User: The target is the Cthe-2314-like HEPN domain-containing protein from Thiomicrospira sp. S5.

Target sequence: METLPRAKAHKFPIQIAFQTMEFMQGSIFHQILSDTASGQRVRQRNAIDEIEQELLQEGMDKSTWEESWKYLQKYQEIFTKSARQSVLITLRSQWDWYISHLGKFINDNYLYVFDKELSSNKQKDLLRIGFKEITHQIKILSKVINENIDIDLQTKDYLNEMSLVRNLGLHNRWEVDHFYLQKTKSSGWKFREVRLFEINELEMWHSSLIRLINSTWKPVAIKFKDAPEYTI

Starting minibinder: MSEKEKELELVEFGFEVFAKLEKKIILERFKEKMKKKYGGDLDEEILKEFKKKLDESYDYLKKLFMEFVEEELKKE

Computed backbone of the complex, before any changes:
């Protein structure tokens, strides 16, 4: 019995998607585990004692360690919150990097694949895709490659919330503003309240980005299967 | 060496020790989680790659944390 060949796909879209997903996993991975470890103070205390014993055996001055630990604790309470916030900004930046490189690949190979020039407006939109909102990025991509990019409603909702929260971080010190309240309608947040989030929300936003990456690289890889080898 | 530079050095050293502690805890949890999922001891190559990724994550976190501390020290 003859097996059907798999659909041909260009290598670059899957390569950049895999690289981006790996960067994202690295960025959130230690935060997930660190949040878990912080909740086990007793176990953490025992490990501290073991580390102190190891350092003493290596000849470290105990008072230097105790002073260093005191300074570390001075900043540690704020840092955990800041680290989750930094991961959110980083995850969105890594998505923008991904979609920008996918856009450049499409622009550079459009004539070869479609045997016609991109319109000036489409080329401008595509080369600036990384500076746009996610919904707009997907519309540009779908229009340029002439393919519908299906994204389920739940994923759309998570990505919209993620974008609104990230924008508060960039522009309003994480404080809820009128625009956020208008866009989220029934959020329960109050004007000027700090939009705190926990590791669970960050995980849901990360998962939603992974789904979006997988929904976007595949149609491009198939559509551009015959494009020459590409790097950068 | 200024007092702020000395504080930065002590914070950095403290972070390095703290990171060693956290990586130790995280690695043990990874081992427990994988034993539960696959029913046996982990392949040494998988553990090596996990530790490499963990080290890379904490190097990045160290950069972010130290930049945060420098910013806080400017407020003093």
């Amino acid at each position: 019995m003859e097996t059907l060949p798999r659909a041909k796909a260009h290598k670059f879209p899957i390569q950049i998607a895999f690289q981006t997903m790996e960067f994202m996993q690295g960025s959130i991975f230690h935060q997930i585990l660190s949040d878990t470890a912080s909740g086990q103070r007793v176990r953490q205390r025992n490990a501290i004692d073991e580390i102190e014993q190891e350092l003493l055996q290596e000849g470290m001055d105990k008072s230097t360690w105790e002073e260093s630990w005191k300074y570390l604790q001075k900043y540690q309470e704020i840092f955990t919150k800041s680290a989750r916030q930094s991961v959110l900004i980083t995850l969105r930046s890594q998505w923008d990097w991904y979609i920008s490189h996918l856009g450049k690949f499409i622009n550079d190979n459009y004539l070869y694949v479609f045997d016609k020039e991109l319109s000036s407006n489409k080329q401008k939109d595509l080369l600036r895709i990384g500076f746009k909102e996610i919904t707009h990025q997907i519309k540009i991509l779908s229009k340029v490659i002439n393919e519908n990019i299906d994204i389920d409603l739940q994923t759309k909702d998570y990505l919209n919330e993620m974008s609104l929260v990230r924008n508060l971080g960039l522009h309003n010190r994480w404080e809820v503003d009128h625009f956020y309240l208008q866009k989220t309608k029934s959020s329960g947040w109050k004007f000027r309240e700090v939009r705190l989030f926990e590791i669970n929300e960050l995980e849901m936003w990360h998962s939603s980005l992974i789904r979006l990456i997988n929904s976007t690289w595949k149609p491009v890889a198939i559509k551009f299967k015959d494009a020459p080898e590409y790097t950068i | 060496m200024s007092e702020k530079e000395k504080e930065l050095e002590l914070v950095e050293f403290g972070f390095e020790v703290f990171a060693k502690l956290e990586k130790k805890i995280i690695l043990e949890r990874f081992k427990e989680k994988m034993k539960k999922k696959y029913g046996g001891d982990l392949d040494e190559e998988i553990l090596k790659e996990f530790k490499k990724k963990l080290d890379e994550s904490y190097d990045y976190l160290k950069k972010l944390f130290m930049e945060f501390v420098e910013e806080e020290l400017k407020k003093e």

All structures and effects on binding here are computed rather than measured. What do F15V and F18M do in the first trial?

Model: They are predicted to leave binding about the same. No reliable binding arrangement emerges with either the binder's two phenylalanines or their replacements, so there are no contacts to interpret. The starting design remains the reference, the design on which each trial builds.

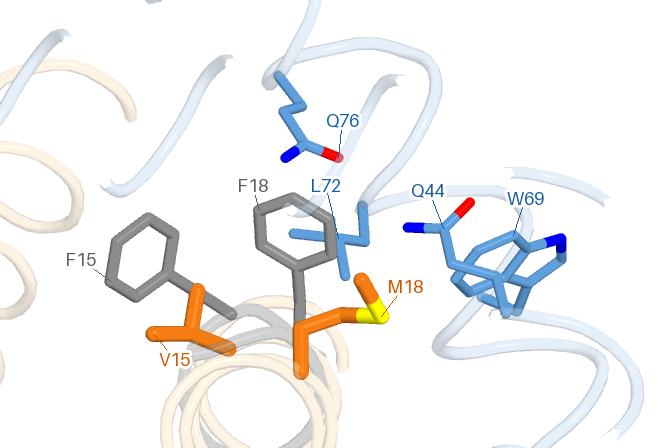
F15V and F18M, with old side chains in gray, new ones in orange, and target Gln44, Trp69, Leu72 and Gln76 in blue. These views use one predicted model apiece and draw its polar contacts as dashes; the discussion ignores those that don't recur across predictions.

User: What about S57F with E76Q?

Model: This variant is predicted to bind much better and becomes the reference. The binder now has a defined position, with Phe57 against target Leu33 and Thr36, and Gln76 hydrogen bonding to target Tyr75. A phenyl ring offers more nonpolar surface than serine, and glutamine removes a negative charge, but either replacement could be responsible.

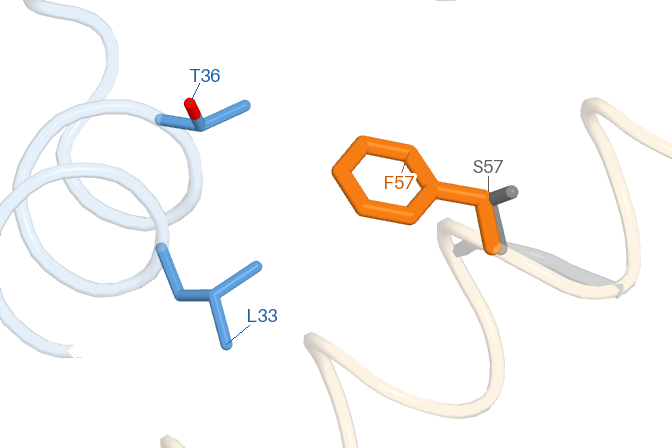
S57F by target Leu33 and Thr36, with the old binder overlaid on the new pose.

User: How do G14F and E22R fare?

Model: They are predicted to impair binding severely, leaving no dependable placement. In the reference, binder Gly14 lies close to target Trp65, Ser68 and Leu72, where a ring may not fit. Binder Glu22 contacts target Val42 and hydrogen bonds to the backbone of Arg43, which arginine could also disturb.

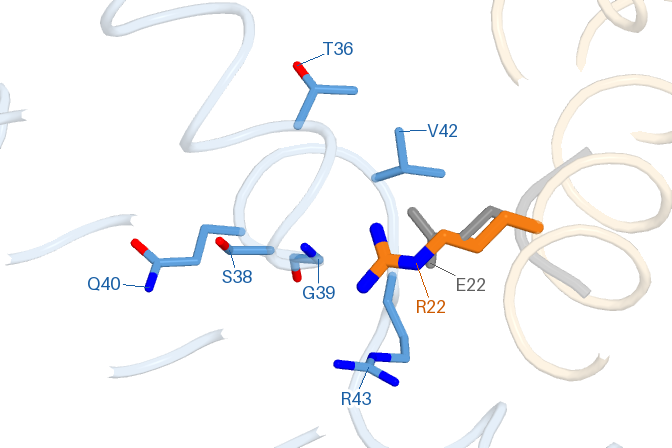
E22R near target Val42 and Arg43, with the variant overlaid on the earlier pose.

User: And L10V with F68V?

Model: The pair is computed to be highly unfavorable, and the binder's position becomes uncertain. Its Leu10 had rested on target Glu67 and Tyr71, and its Phe68 on target Ile78, Phe79 and Ser82. Valine is shorter and less suited to helices, so both patches may suffer.

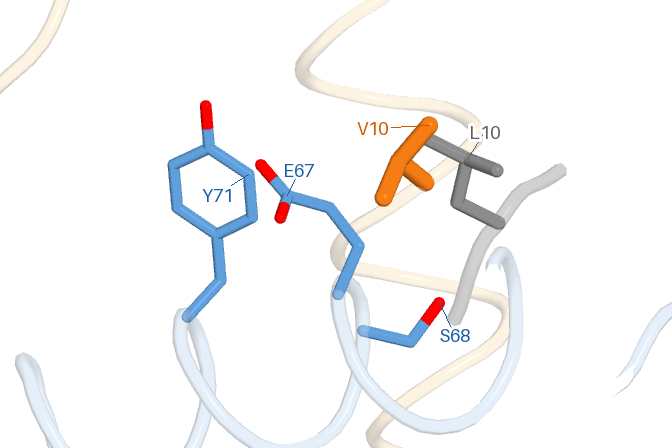
L10V with target Glu67, Ser68 and Tyr71.

User: What happens with E22M and F65Y?

Model: The variant is predicted to bind much worse, with no clear docking arrangement. Methionine cannot reproduce the hydrogen bond from binder Glu22 to the target's Arg43 backbone. Binder Phe65 sits among target Leu72, Tyr75, Gln76 and Phe79, where an added hydroxyl might be costly to bury.

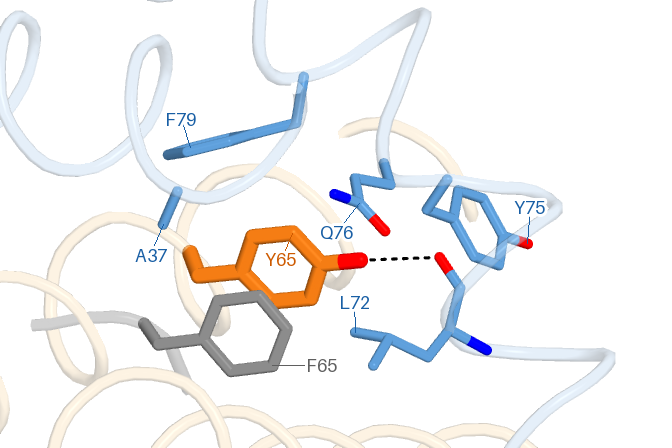
F65Y among target Leu72, Tyr75, Gln76 and Phe79.

User: What do I26M and Y58M do?

Model: They are predicted to impair binding. Binder Ile26 leans on target Val42, whereas Met26 only grazes target Thr36 and Arg41. Binder Met58 loses even the light contact its tyrosine made. New packing by binder Phe18 and Leu21 apparently fails to offset these and other losses.

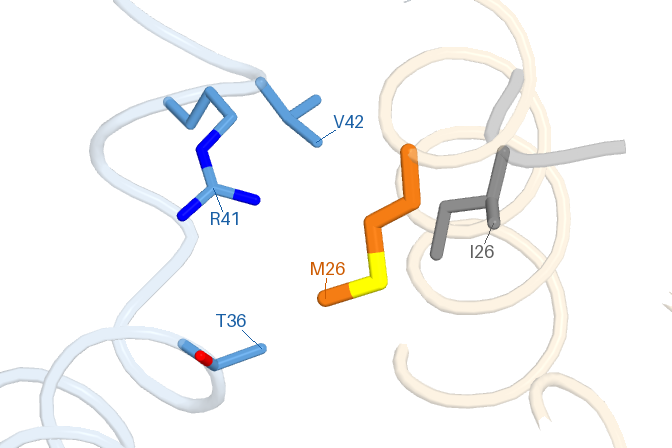
I26M beside target Thr36, Arg41 and Val42.

User: How about L21A and L73K?

Model: They are computed to be strongly unfavorable, and the binder can no longer be placed reliably. Its Leu21 had covered target Ile51, and its Leu73 target Tyr75. Shortening one and charging the other plausibly weakens hydrophobic packing on both helices.

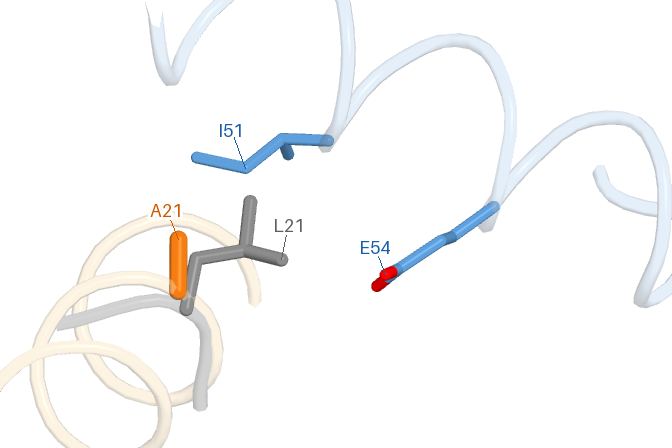
L21A near target Ile51 and Glu54, with the variant overlaid on the earlier pose.

User: And L21I with R29E?

Model: Predicted binding is essentially unchanged, so the reference stays. Binder Ile21 still meets target Ile51 and also reaches Ile48, suggesting that another bulky aliphatic residue can serve here. Binder Glu29 loses the arginine's hydrogen bond to the target's Val42 backbone, with no evident net cost.

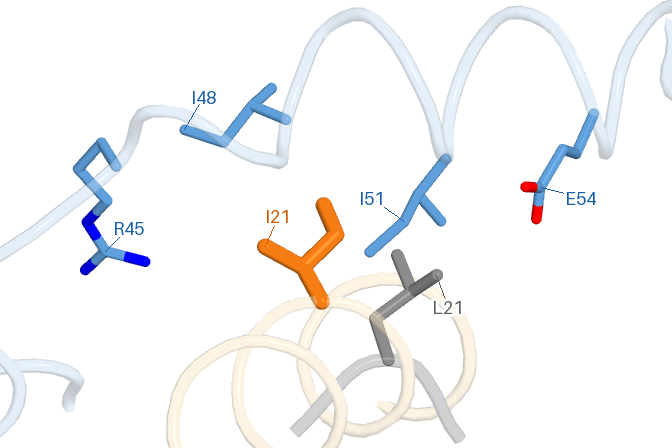
L21I with target Arg45, Ile48, Ile51 and Glu54.

User: What comes of F15N and R29M?

Model: This design is predicted to bind far worse. Binder Phe15 had packed against target Ala37 and Leu72, while the small, polar Asn15 only brushes target Leu72 and Gln76. The binder shifts, and its Met29 finds target Thr36, Gln40 and Arg43. Losing the ring may matter, though this trial does not isolate it.

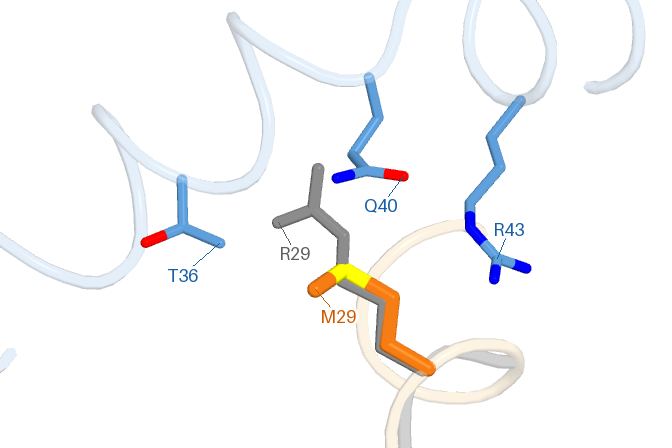
R29M by target Thr36, Gln40 and Arg43, with the old binder overlaid on the new pose.

User: What about V17M with V69W?

Model: They are predicted to impair binding greatly. Binder residue 17 still touches target Leu55 and Trp65, and residue 69 still touches target Tyr75, so these contacts alone do not explain it. The extra bulk may drive the accompanying shift, which costs binder Leu10 its backbone hydrogen bond with target Ser68.

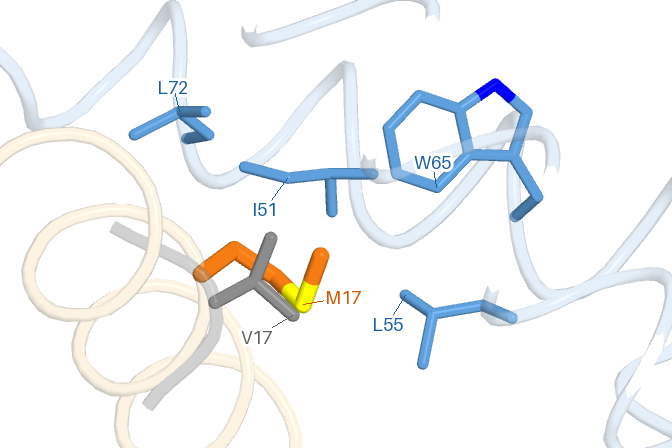
V17M near target Leu55 and Trp65, with the old binder overlaid on the new pose.

User: How do E22R and F68E fare?

Model: They are predicted to improve binding, and both enter the reference. Binder residue 22 leaves target Val42 and Arg43 to form a salt bridge with Asp35. Binder Glu68 keeps the contact with target Ile78 and trades Phe79 and Ser82 for a salt bridge with Lys81. The binder also moves, bringing its Phe15 and Phe18 onto target Phe79 and its Phe30 onto target Phe23.

Charge pairing and repacking may both contribute. Since E22R is tolerated here, G14F looks the likelier problem in the earlier trial.

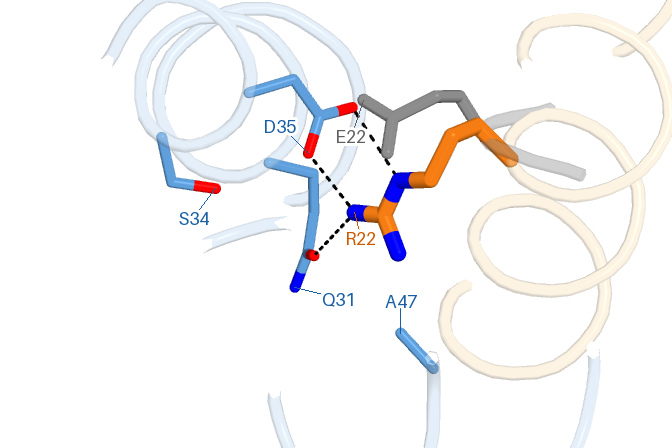
E22R near target Ser34 and Asp35, with the old binder overlaid on the new pose.

User: What do E7D and V17A do?

Model: The variant is predicted to bind worse. Binder Glu7 forms a salt bridge with target Lys74 and a hydrogen bond with Tyr75. Asp7, probably too short for these, engages only target Tyr71. Binder Ala17 still contacts target Trp65 and adds Met60, but binder Lys24 loses its salt bridge to target Glu54.

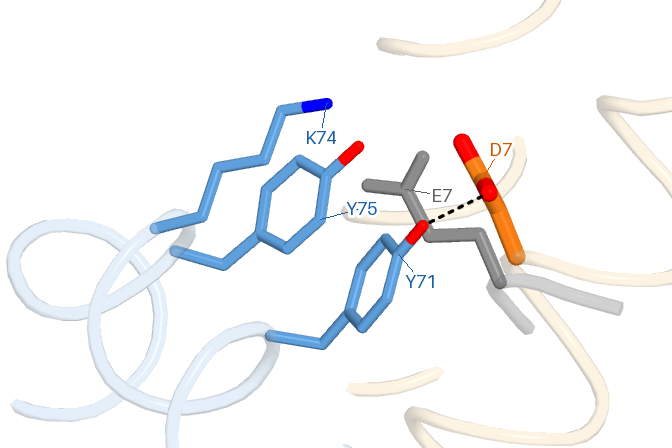
E7D with target Tyr71, Lys74 and Tyr75.

User: And Y38N with K53M?

Model: The pair is computed to be favorable and is carried into the reference. Binder Lys53 had hydrogen bonded to target Ser93, whereas Met53 nestles against target Phe23, Gln94 and Trp97. A flexible, uncharged side chain plausibly suits that aromatic patch. Binder residue 38 goes from marginal contact to none that persists, though its replacement may still contribute.

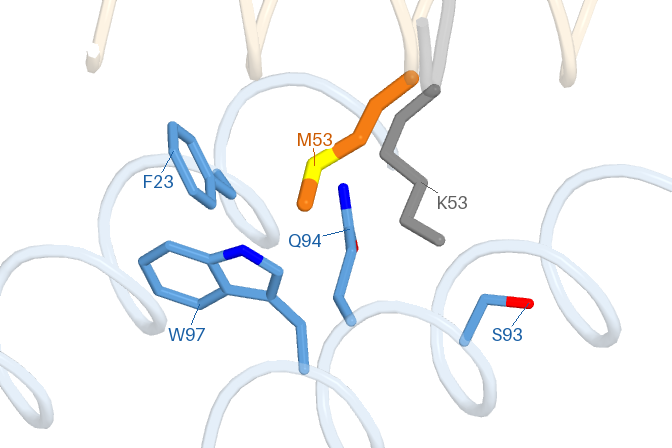
K53M among target Phe23, Ser93, Gln94 and Trp97.

User: What happens with L54F and E68N?

Model: They are computed to be unfavorable. Binder Asn68 stays on target Ile78 but exchanges the Lys81 salt bridge for a hydrogen bond to Ser82. Binder Phe54 gains contact with target Ser27, while binder Phe30 and Lys37 lose packing against target Glu22. Either the missing charge or the disturbed packing could account for it.

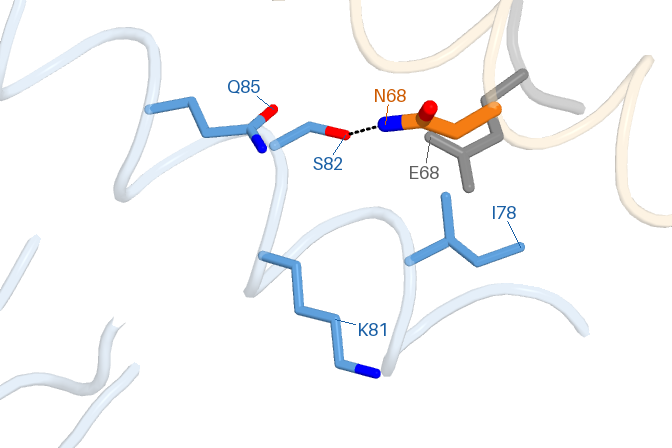
E68N beside target Ile78, Lys81 and Ser82.

User: How about F18Y and Y60E?

Model: They are computed to be roughly neutral and are not kept. Binder Tyr18 retains target Phe79, giving up Trp69 and Leu72 for Ile51 and a hydrogen bond to Asp35. Binder Glu60 retains target Ile89 but loses Ser86, which binder Leu64 picks up. Gains and losses seem to balance.

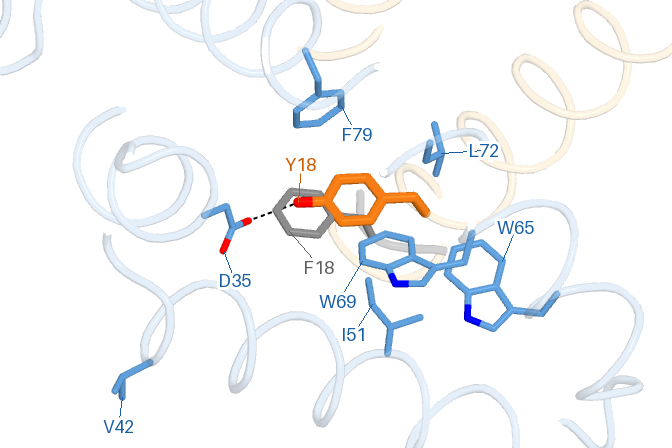
F18Y with target Asp35, Ile51, Trp69, Leu72 and Phe79.

User: What comes of F30L and V69A?

Model: The design is predicted to bind much worse. Binder Phe30 had rested on target Glu22 and Phe23, but Leu30 merely skims target Phe29 and Leu33. Binder Ala69 loses the valine's hold on target Tyr75 and Ile78. The binder shifts, perhaps because two separate supports shrink at once.

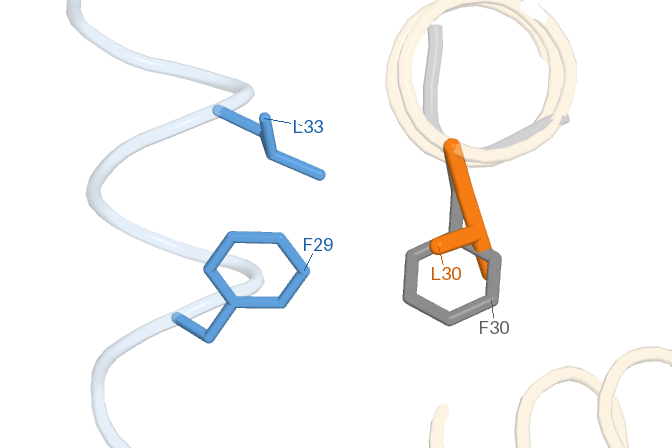
F30L by target Phe29 and Leu33, with the old binder overlaid on the new pose.

User: And K37R with L61V?

Model: Binding is predicted to stay about level, so the reference stands. Binder Arg37 preserves the lysine's salt bridge to target Glu22, and binder Val61 meets target Phe79, Ser82 and Ala83 as leucine does. Both keep their chemical character, which probably explains the tolerance.

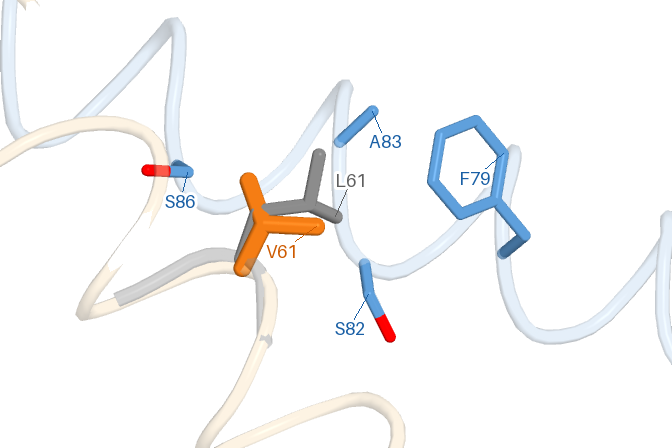
L61V among target Phe79, Ser82, Ala83 and Ser86.

User: What do Y58K and L73V do?

Model: They are predicted to impair binding sharply, and the contacts offer little explanation. Binder residue 58 has no lasting target contact in either form, and residue 73 only grazes target Tyr75 in both. Binder Lys37 loses packing on target Glu22, but other contacts appear. An effect on the binder's own fold is possible.

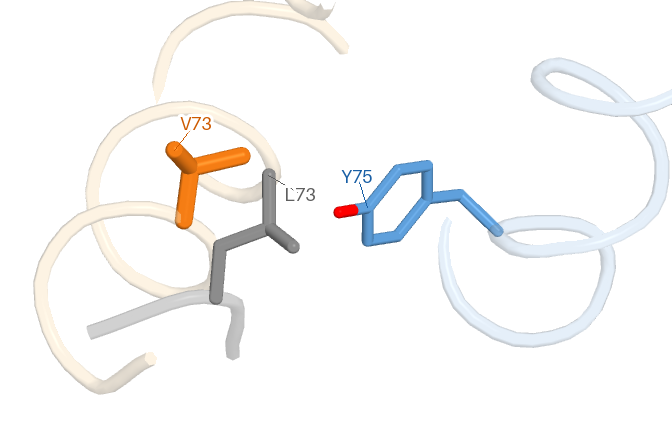
L73V beside target Tyr75.

User: Which design comes out best, and what does this target want from a binder?

Model: The best carries E22R, Y38N, K53M, S57F, F68E and E76Q. It is predicted to bind far better than the start, with a confidently modelled interface.

Final sequence: MSEKEKELELVEFGFEVFAKLRKKIILERFKEKMKKKNGGDLDEEILKEFKKMLDEFYDYLKKLFMEEVEEELKKQ

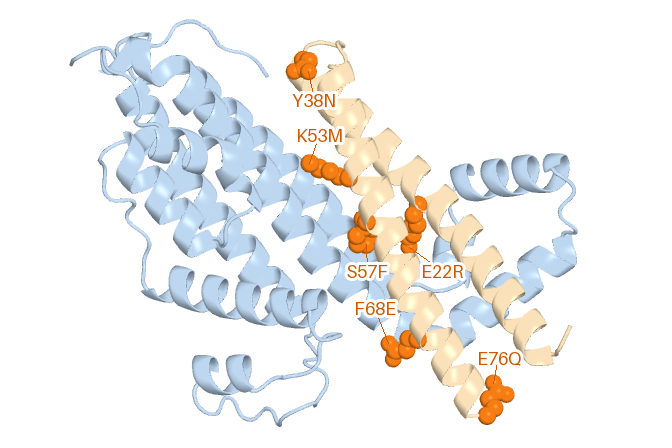
The final complex, with the target pale blue, the binder pale orange and side chains that differ from the start as orange spheres.

The predictions favor a hydrophobic face spanning both binder helices. On the first, Leu10 meets target Tyr71, Val17 meets target Leu55 and Trp65, Phe15 and Phe18 share target Phe79, Leu21 covers target Ile51, and Phe30 reaches target Phe23. On the second, Met53 lies against target Phe23 and Trp97, Phe57 now rests on target Ser86 and Val87, and Leu61, Phe65 and Val69 together cover target Tyr75, Ile78 and Phe79. Similar side chains appear acceptable at binder positions 18, 21 and 61.

Around this face, they favor complementary charges: glutamates at binder positions 7 and 68 for target Lys74 and Lys81, and positive residues at binder positions 20 and 37 for target Glu54 and Glu22.

What to avoid is less certain because the replacements come in pairs. In the binder, the predictions argue against shortening residues 7, 10 or 30, adding bulk at 14, placing asparagine at 15 or 68, alanine at 21 or tyrosine at 65, and resizing the valines at 17 and 69. They also favor keeping binder Tyr58 and Leu73, even though these make little contact with the target.